Designing a minibinder against an actinomycete reactive intermediate/imine deaminase

This site on the reactive intermediate/imine deaminase from Actinomycetes mixes charged side chains with scattered nonpolar ones, across helices and neighbouring loops and strands. A binder must cover enough of it to hold on while compensating the polar groups it shields from water. All structures and outcomes here are computed predictions, not measurements.

The target sequence: MISLETFGRTIAPPVNPYSHAARRGRILAVAGQVGIDPRTEEMVPGGADAQAERALLNMQAVLTEADASFEDVIMMRIYLADLADFAAVNKVYTQFFREPFPARTTVGVQLPGDLLVELDALAVLGV

The starting 63-residue binder: SLRLPKRLARSAYEALVQAVADSGNPNLKVEEFTAKGRPFAIIFLVDDDGRITEPPHRVEPDD

Backbone model:
Amino acid sequence: MISLETFGRTIAPPVNPYSHAARRGRILAVAGQVGIDPRTEEMVPGGADAQAERALLNMQAVLTEADASFEDVIMMRIYLADLADFAAVNKVYTQFFREPFPARTTVGVQLPGDLLVELDALAVLGV
Amino acid sequence: SLRLPKRLARSAYEALVQAVADSGNPNLKVEEFTAKGRPFAIIFLVDDDGRITEPPHRVEPDD
Repeated sequence: MISLETFGRTIAPPVNPYSHAARRGRILAVAGQVGIDPRTEEMVPGGADAQAERALLNMQAVLTEADASFEDVIMMRIYLADLADFAAVNKVYTQFFREPFPARTTVGVQLPGDLLVELDALAVLGV
Repeated sequence: SLRLPKRLARSAYEALVQAVADSGNPNLKVEEFTAKGRPFAIIFLVDDDGRITEPPHRVEPDD
């Protein structure tokens, strides 16, 4: 049985029973990342685009900790408090990804507190 | 756009992070992290409105 390795020491530890990322073998799952600055532990100002940018920076730090990058990601999920923010968040997303793009699903959902956006990822690590 | 190596000798890594931090360039940002006792940095460019303009660069020591 391949042991579960966990990550997320680069950002504030969760206060609930989960890890920011977990890996078994070549499969890495990154839990939903949000627009909270890991150094101040405060939500960034500036709306959904600012929150998405911070969330993706946080995701990059977690991926890097796991010896991975956005190039290893095969599936992205975007959760929006308001689907009217889709275009603004999508513009930010294009600053972090280049072709070929991973698979992606975007949905509108209720998010806790003042969160406007959350993103998670599934990655497969290569050789 | 920036062209940075992903891995550097430890001393070159430290010099790069310090040079970015000391640059005084408001469009050039660095965030340093530590995991498993080893550092790495994410270095990125922002426009005058503070928005990221290209994929951020990860850099880490090769030791």

Each candidate is made from the best design so far, the incumbent, and compared with it. Substituted residues always belong to the binder, and the partners they touch to the target.

The first candidate is p.Phe33His/p.Phe40Trp/p.Pro56Glu. Both phenylalanines rest on the target's Thr10 and Ala61, Phe40 also on Thr64, while Pro56 lies against Leu57, Gln60 and Phe96 and hydrogen-bonds to Gln60 through its backbone. Should the binder carry this set, its predicted affinity falls steeply. No reliable pose emerges, perhaps because three packing residues change shape or polarity together.

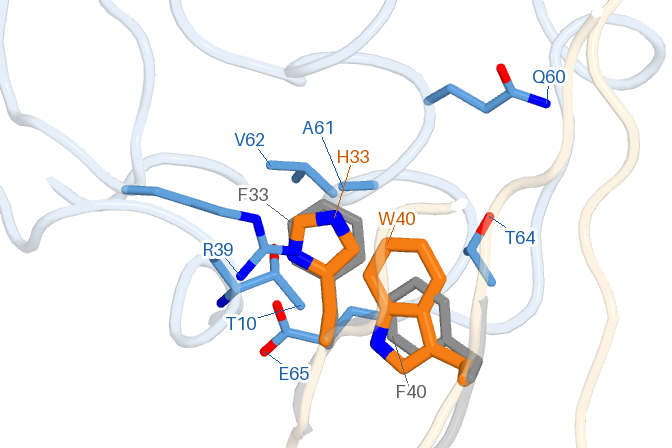
The p.Phe40Trp/p.Phe33His substitutions, overlaid on the earlier pose near target Thr10, Ala61 and Thr64, with old side chains gray, new ones orange and target residues blue. Here and below, any dashes link polar atoms that lie close in one sampled model; the text counts only contacts that most of the models share.

Next, p.Ala35Phe/p.Lys36Gly/p.Ile42Val alters an alanine against the target's Glu65, a lysine paired with Glu5, and an isoleucine on Gln60 and Ala61. Here's what the trio does: it sharply lowers predicted affinity. The binder's placement becomes uncertain. Glycine cannot keep the salt bridge, but crowding by phenylalanine or thinner packing by valine could matter as much.

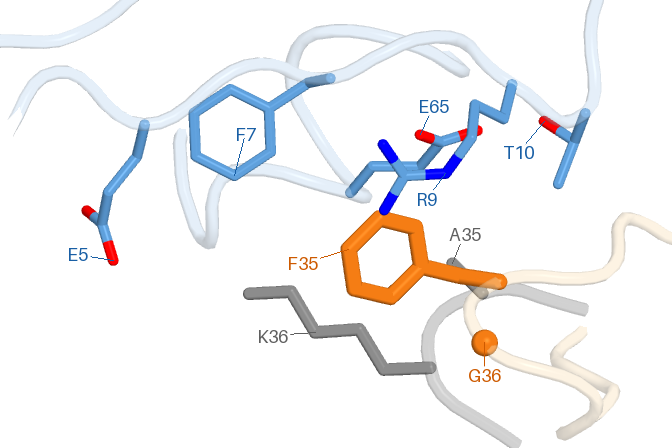
The p.Ala35Phe/p.Lys36Gly substitutions near target Glu5, Arg9 and Glu65.

In p.Glu31Lys/p.Arg51Lys/p.Arg58Gln, Glu31 starts out paired with the target's Arg54, Arg51 paired with Asp49, and Arg58 against Thr64, bonding to the Ala68 backbone. Under this variant, modelled binding is strongly disfavoured, with no trustworthy pose. Putting a positive charge opposite Arg54 is one plausible cause.

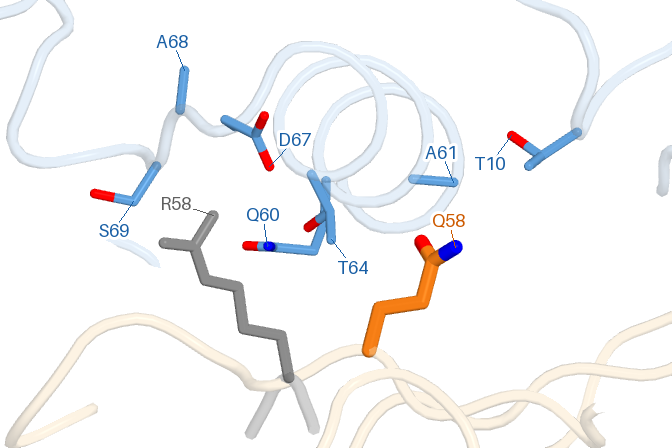
The p.Arg58Gln substitution near target Thr64 and Ala68.

A single substitution, p.Phe40Gln, replaces the strand residue covering the target's Thr10, Ala61 and Thr64. Predicted affinity drops heavily, and the model cannot settle on a complex. A flexible amide is probably a poor substitute for a ring over these methyl groups.

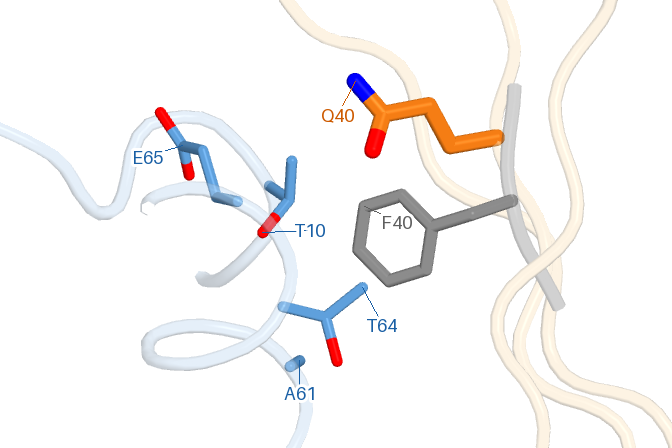
The p.Phe40Gln substitution with target Thr10, Ala61, Thr64 and Glu65.

With p.Phe40Met/p.Arg51Val/p.Arg58Tyr, that ring changes alongside the arginines reaching the target's Asp49 and Ala68. The combination greatly reduces expected affinity and leaves the pose unresolved. Losing the ring may be enough, though the arginines' share cannot be separated out.

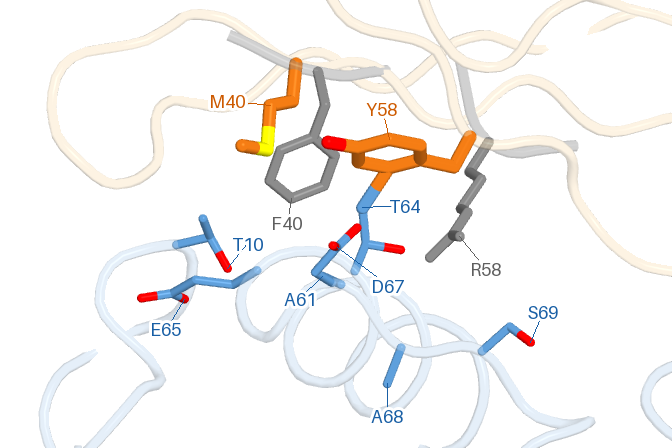
The p.Arg58Tyr/p.Phe40Met substitutions near target Ala61, Thr64 and Ala68.

The substitution p.Glu54Tyr concerns a loop residue that only grazes the target's Gln95 and Arg98. Under this variant, the predicted interaction is disfavoured and the pose is in doubt. Such marginal contacts do not explain the loss.

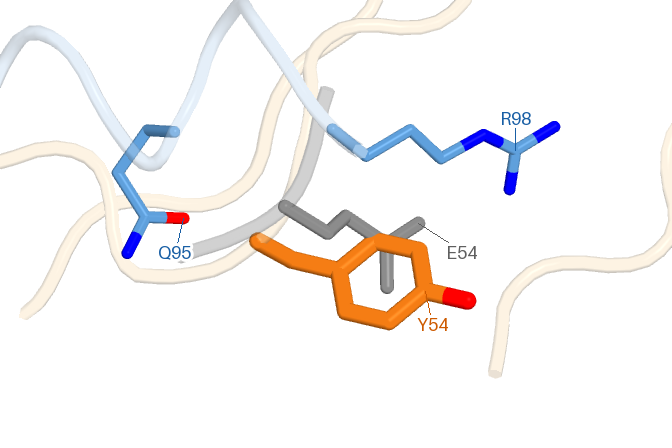
The p.Glu54Tyr substitution beside target Gln95 and Arg98.

Then comes p.Ala21Lys/p.Ile52Thr/p.Arg58Ser. Helical Ala21 has no lasting contact, Ile52 packs against the target's Glu53, Leu57 and Phe96 with a backbone hydrogen bond to Glu53, and Arg58 reaches past Thr64 to Ala68. Should the binder carry these, its predicted affinity rises, and this becomes the incumbent. Thr52 keeps the backbone bond and Phe96 contact while adding another hydrogen bond to Glu53. Ser58 bonds to Gln60 and Thr64, and Lys21 stays clear of the target. Elsewhere, the binder's Arg7 gains a salt bridge to target Asp67. Short hydroxyl side chains seem to suit these polar helix residues, although no substitution is tested alone.

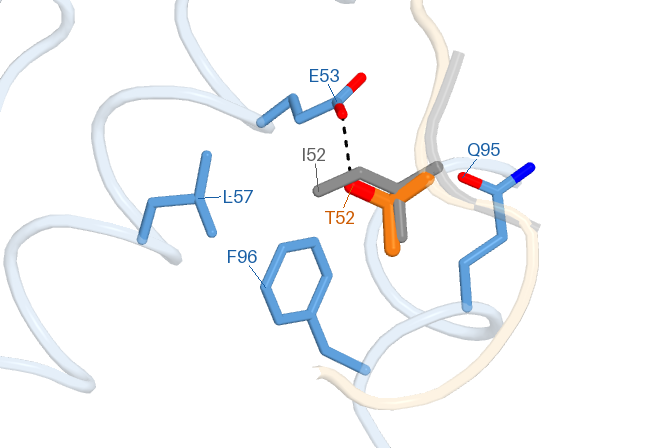
The p.Ile52Thr substitution with target Glu53, Leu57 and Phe96.

On this background, p.Ile42Ala/p.Thr52Ser/p.Glu60Asp shortens the isoleucine on the target's Gln60 and Ala61, the threonine on Glu53 and Phe96, and a glutamate near the like-charged Asp67. The trimming lowers predicted affinity severely, leaving no dependable pose. Lost nonpolar packing is a likely cause, and aspartate retains the awkward charge.

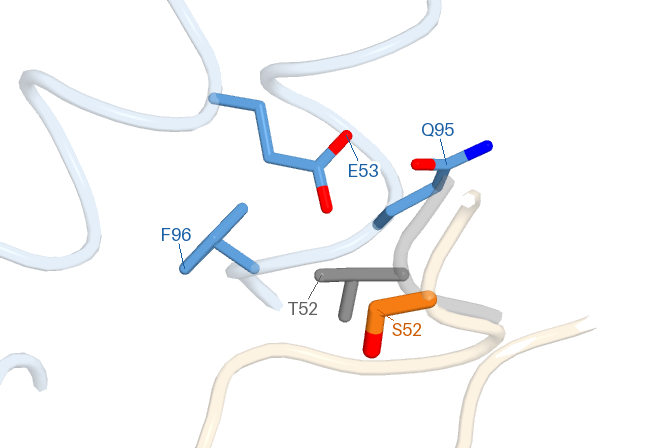
The p.Thr52Ser substitution, overlaid on the earlier pose near target Glu53 and Phe96.

The candidate p.Ala35Ile/p.Thr52Ile/p.Ser58Arg enlarges the alanine on the target's Glu65 and reverts the two hydroxyl residues bonded to Glu53, Gln60 and Thr64. Modelled binding is disfavoured. Ile35 adds packing on Arg9 and Thr10, but the hydroxyl bonds vanish, as do the salt bridges from the binder's Arg7 and Lys36. This fits a useful role for the hydroxyls, though Ile35 may also contribute to the loss.

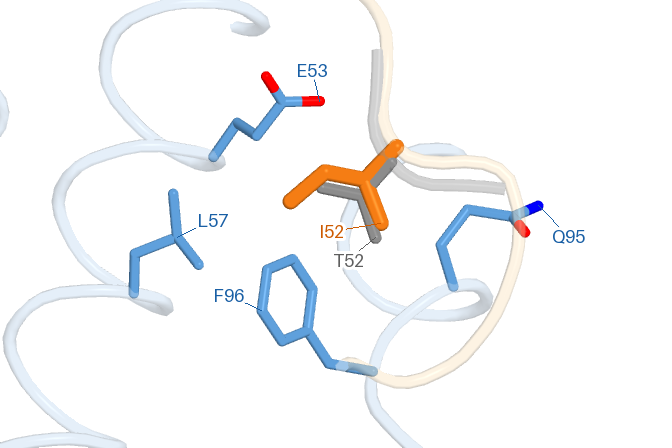
The p.Thr52Ile substitution with target Glu53, Leu57 and Phe96.

In p.Phe44Trp/p.Pro55Ile/p.Ser58Tyr, the outgoing residues touch the target's Leu57, its Phe96 and Arg98, and its Gln60 and Thr64, respectively. With all three replaced, predicted affinity falls a long way and no convincing complex forms. Each newcomer is larger, so crowding is plausible, as is a loop loosened by losing proline.

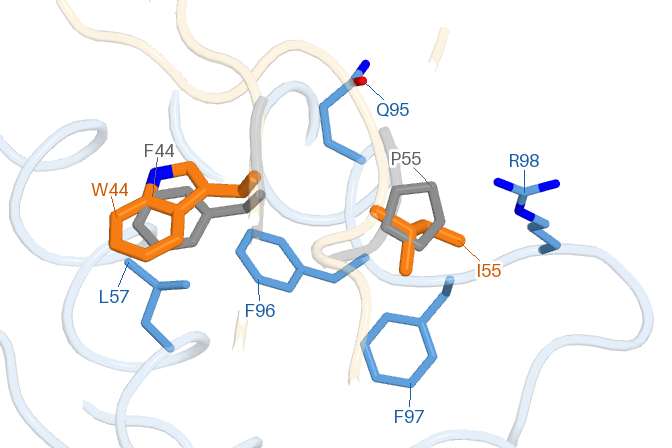
The p.Pro55Ile/p.Phe44Trp substitutions near target Leu57, Phe96 and Arg98.

Next, p.Phe44Ala/p.Glu54Arg/p.Ser58Pro changes the ring on the target's Leu57, the glutamate skirting Gln95 and Arg98, and the serine bonded to Gln60 and Thr64. Together they cut computed affinity drastically. Ala44 makes no stable contact, Arg54 only brushes Gln95, and Pro58 touches Thr64 without hydrogen bonds. The binder's Pro56 also loses Leu57 and Gln60, suggesting a weakened grip along this helix.

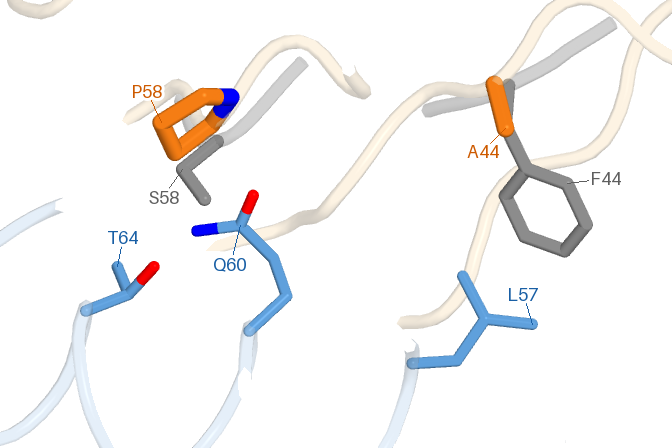
The p.Ser58Pro/p.Phe44Ala substitutions with target Leu57, Gln60 and Thr64.

The three residues changed in p.Phe33Ile/p.Phe40Trp/p.Ile42Glu all converge on the target's Ala61. Under this variant, the predicted interaction is heavily disfavoured and the docking is unreliable. Reshaping both rings while introducing a carboxylate probably spoils this nonpolar cluster.

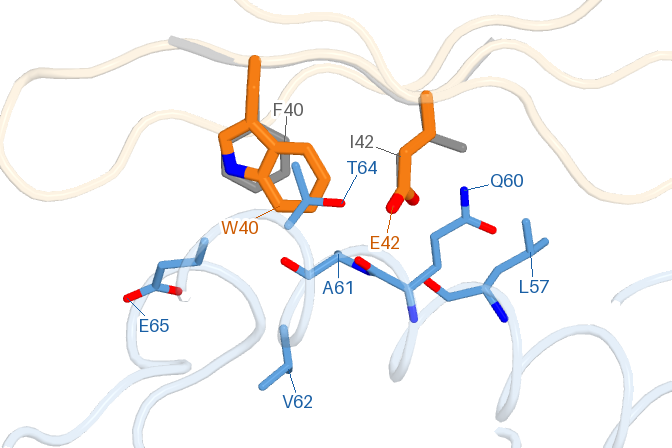
The p.Phe40Trp/p.Ile42Glu substitutions, overlaid on the earlier pose near target Gln60, Ala61 and Thr64.

With p.Glu32Asp/p.Phe40Ile/p.Thr52Arg, the positions at stake are a backbone hydrogen bond to the target's Arg39, the ring over Ala61, Thr64 and Glu65, and the threonine on Glu53 and Phe96. Should the binder carry these, its expected affinity plunges, with no secure pose. Arginine could in principle pair with Glu53, but may be too long here, and the ring is gone as well.

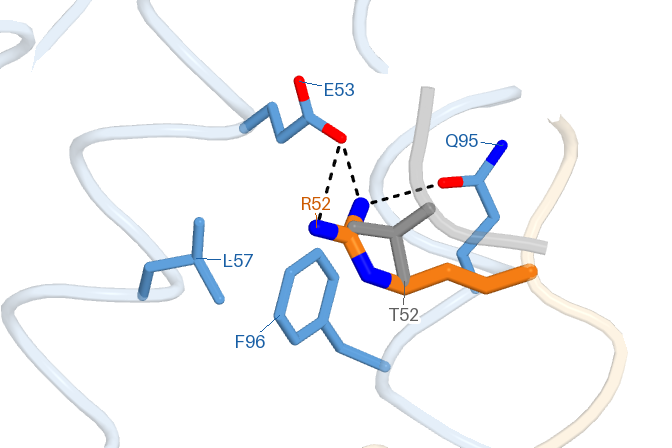
The p.Thr52Arg substitution near target Glu53 and Phe96.

In p.Glu31Lys/p.Thr34Ile/p.Glu60Lys, Glu31 begins against the target's Arg39 and paired with Arg54, Thr34 bonds to Thr10 through its backbone, and Glu60 sits near Asp67. The set lowers predicted affinity sharply, and the binding mode is unclear. Any relief near Asp67 may be outweighed by placing lysine beside two target arginines.

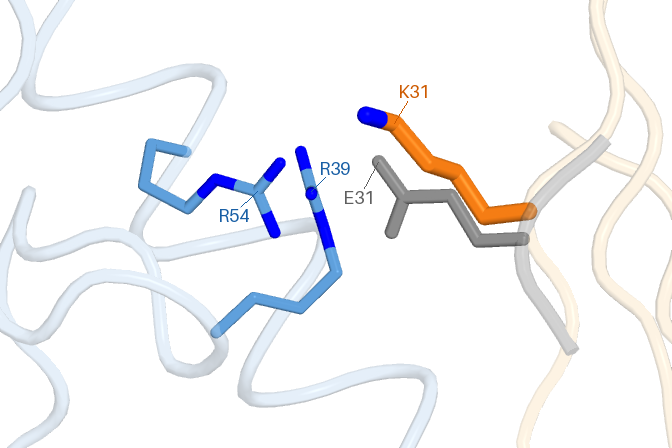
The p.Glu31Lys substitution with target Arg39 and Arg54.

The candidate p.Phe33Tyr/p.Lys36Arg/p.Glu60Asn modifies the ring on the target's Thr10, Ile11 and Ala61, the lysine paired with Glu5, and the glutamate near Asp67. Under this variant, modelled binding is favoured, and it takes over as incumbent. Tyr33 keeps Thr10 and Ala61 and touches Arg39. Arg36 bonds to the Thr6 backbone, pairs with Glu65 and packs against Phe7 and Arg9, despite the latter's like charge. Neutral Asn60 merely skims Thr64. The wider reach of arginine and the removal of repulsion near Asp67 could both help, but credit is not separable.

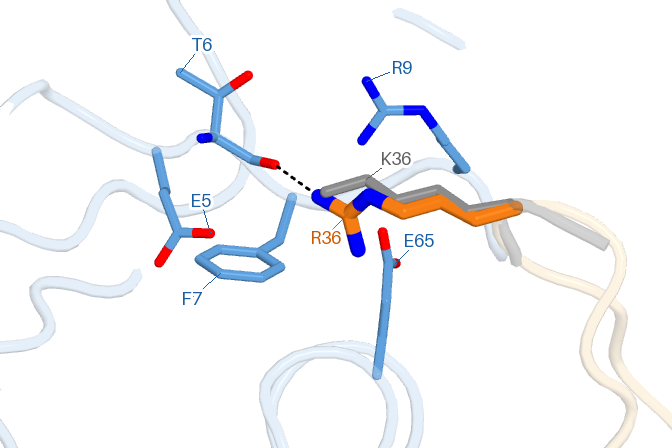
The p.Lys36Arg substitution with target Glu5, Thr6, Phe7, Arg9 and Glu65.

On its own, p.Arg51Phe replaces a loop arginine that now forms salt bridges with the target's Asp49 and Glu53 and touches Ala50. Predicted affinity climbs substantially, and this is the new incumbent. Phe51 lies across Asp49, Ala50, Glu53 and Val92, while the binder's Tyr33 gains a hydrogen bond to target Arg54 and a few packing contacts lapse elsewhere. Exposed salt bridges often yield little net energy, so a broad ring covering the nonpolar parts of these residues is probably worth more.

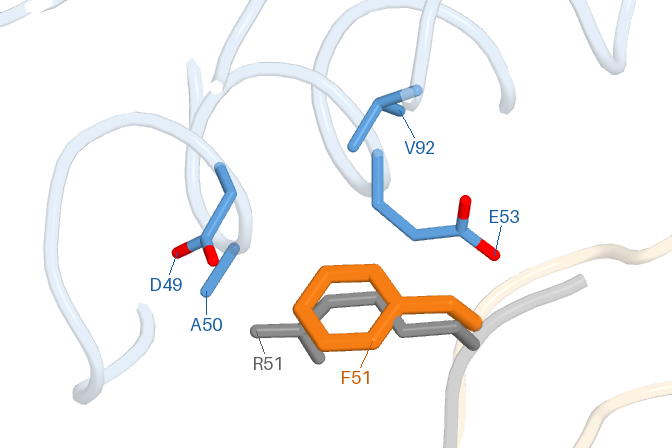
The p.Arg51Phe substitution with target Asp49, Ala50, Glu53 and Val92.

Next, p.Tyr33Met/p.Phe40Asn/p.Phe44Met removes three rings, two meeting on the target's Thr10 and Ala61 and one on Leu57. The exchange greatly lowers computed affinity and leaves no credible pose. Much of the strands' flat packing surface presumably goes, along with the hydroxyl that bonds to target Arg54.

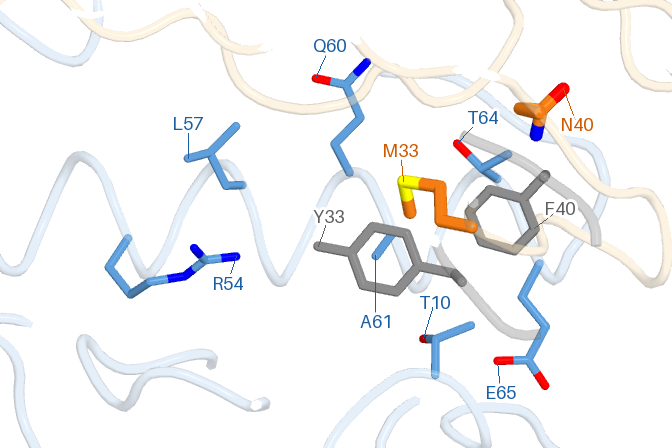
The p.Phe40Asn/p.Tyr33Met substitutions, overlaid on the earlier pose near target Thr10, Arg54 and Ala61.

The substitution p.Phe40Met changes only the ring covering the target's Thr10, Ala61, Thr64 and Glu65. Under this variant, predicted binding is strongly disfavoured. Methionine retains the first three partners but not Glu65, and the binder's Tyr33 loses its bond to target Arg54. Hydrophobicity alone seems insufficient, and the ring's particular shape probably matters.

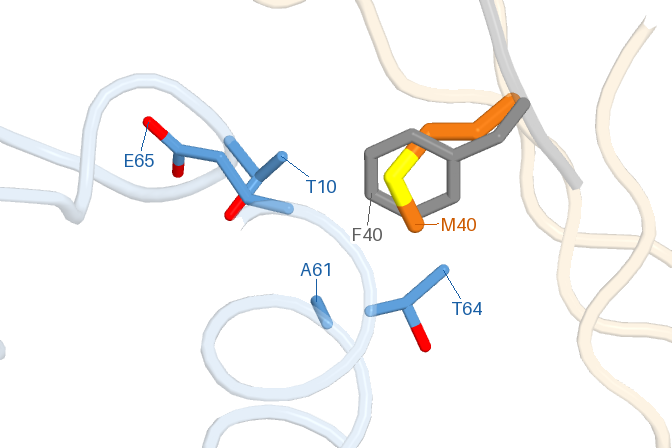
The p.Phe40Met substitution with target Thr10, Ala61, Thr64 and Glu65.

The best design overall is therefore p.Ala21Lys/p.Phe33Tyr/p.Lys36Arg/p.Arg51Phe/p.Ile52Thr/p.Arg58Ser/p.Glu60Asn, predicted with a confident interface and far better binding than the start.

Its sequence: SLRLPKRLARSAYEALVQAVKDSGNPNLKVEEYTARGRPFAIIFLVDDDGFTTEPPHSVNPDD

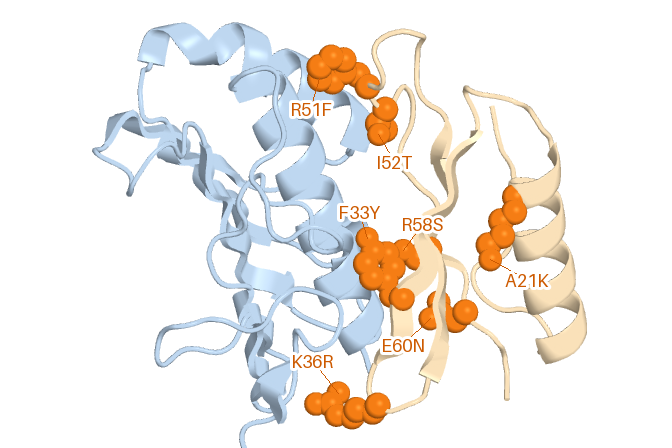
The final complex, with the target pale blue, the binder pale orange and side chains differing from the start as orange spheres.

The predictions favour a binder that lays nonpolar side chains along the target's helices. The clearest preferences, both from single substitutions, are phenylalanine at binder position 40, over target Thr10, Ala61 and Thr64, and at 51, over Ala50 and Val92. Tyr33, Ile42 and Phe44 extend the packing across the target's Ala61 and Leu57, and Pro55 and Pro56 cover its Phe96.

Around this core, on evidence from combined substitutions, the models favour small hydroxyl residues at binder positions 52 and 58 for the target's Glu53, Gln60 and Thr64, an acid at 31 facing Arg54, arginine at 36 reaching the Thr6 backbone, and a neutral residue at 60. They argue against polar or flexible replacements for Phe40, stripping side chains from the packing surface, and lysine opposite the target's Arg54.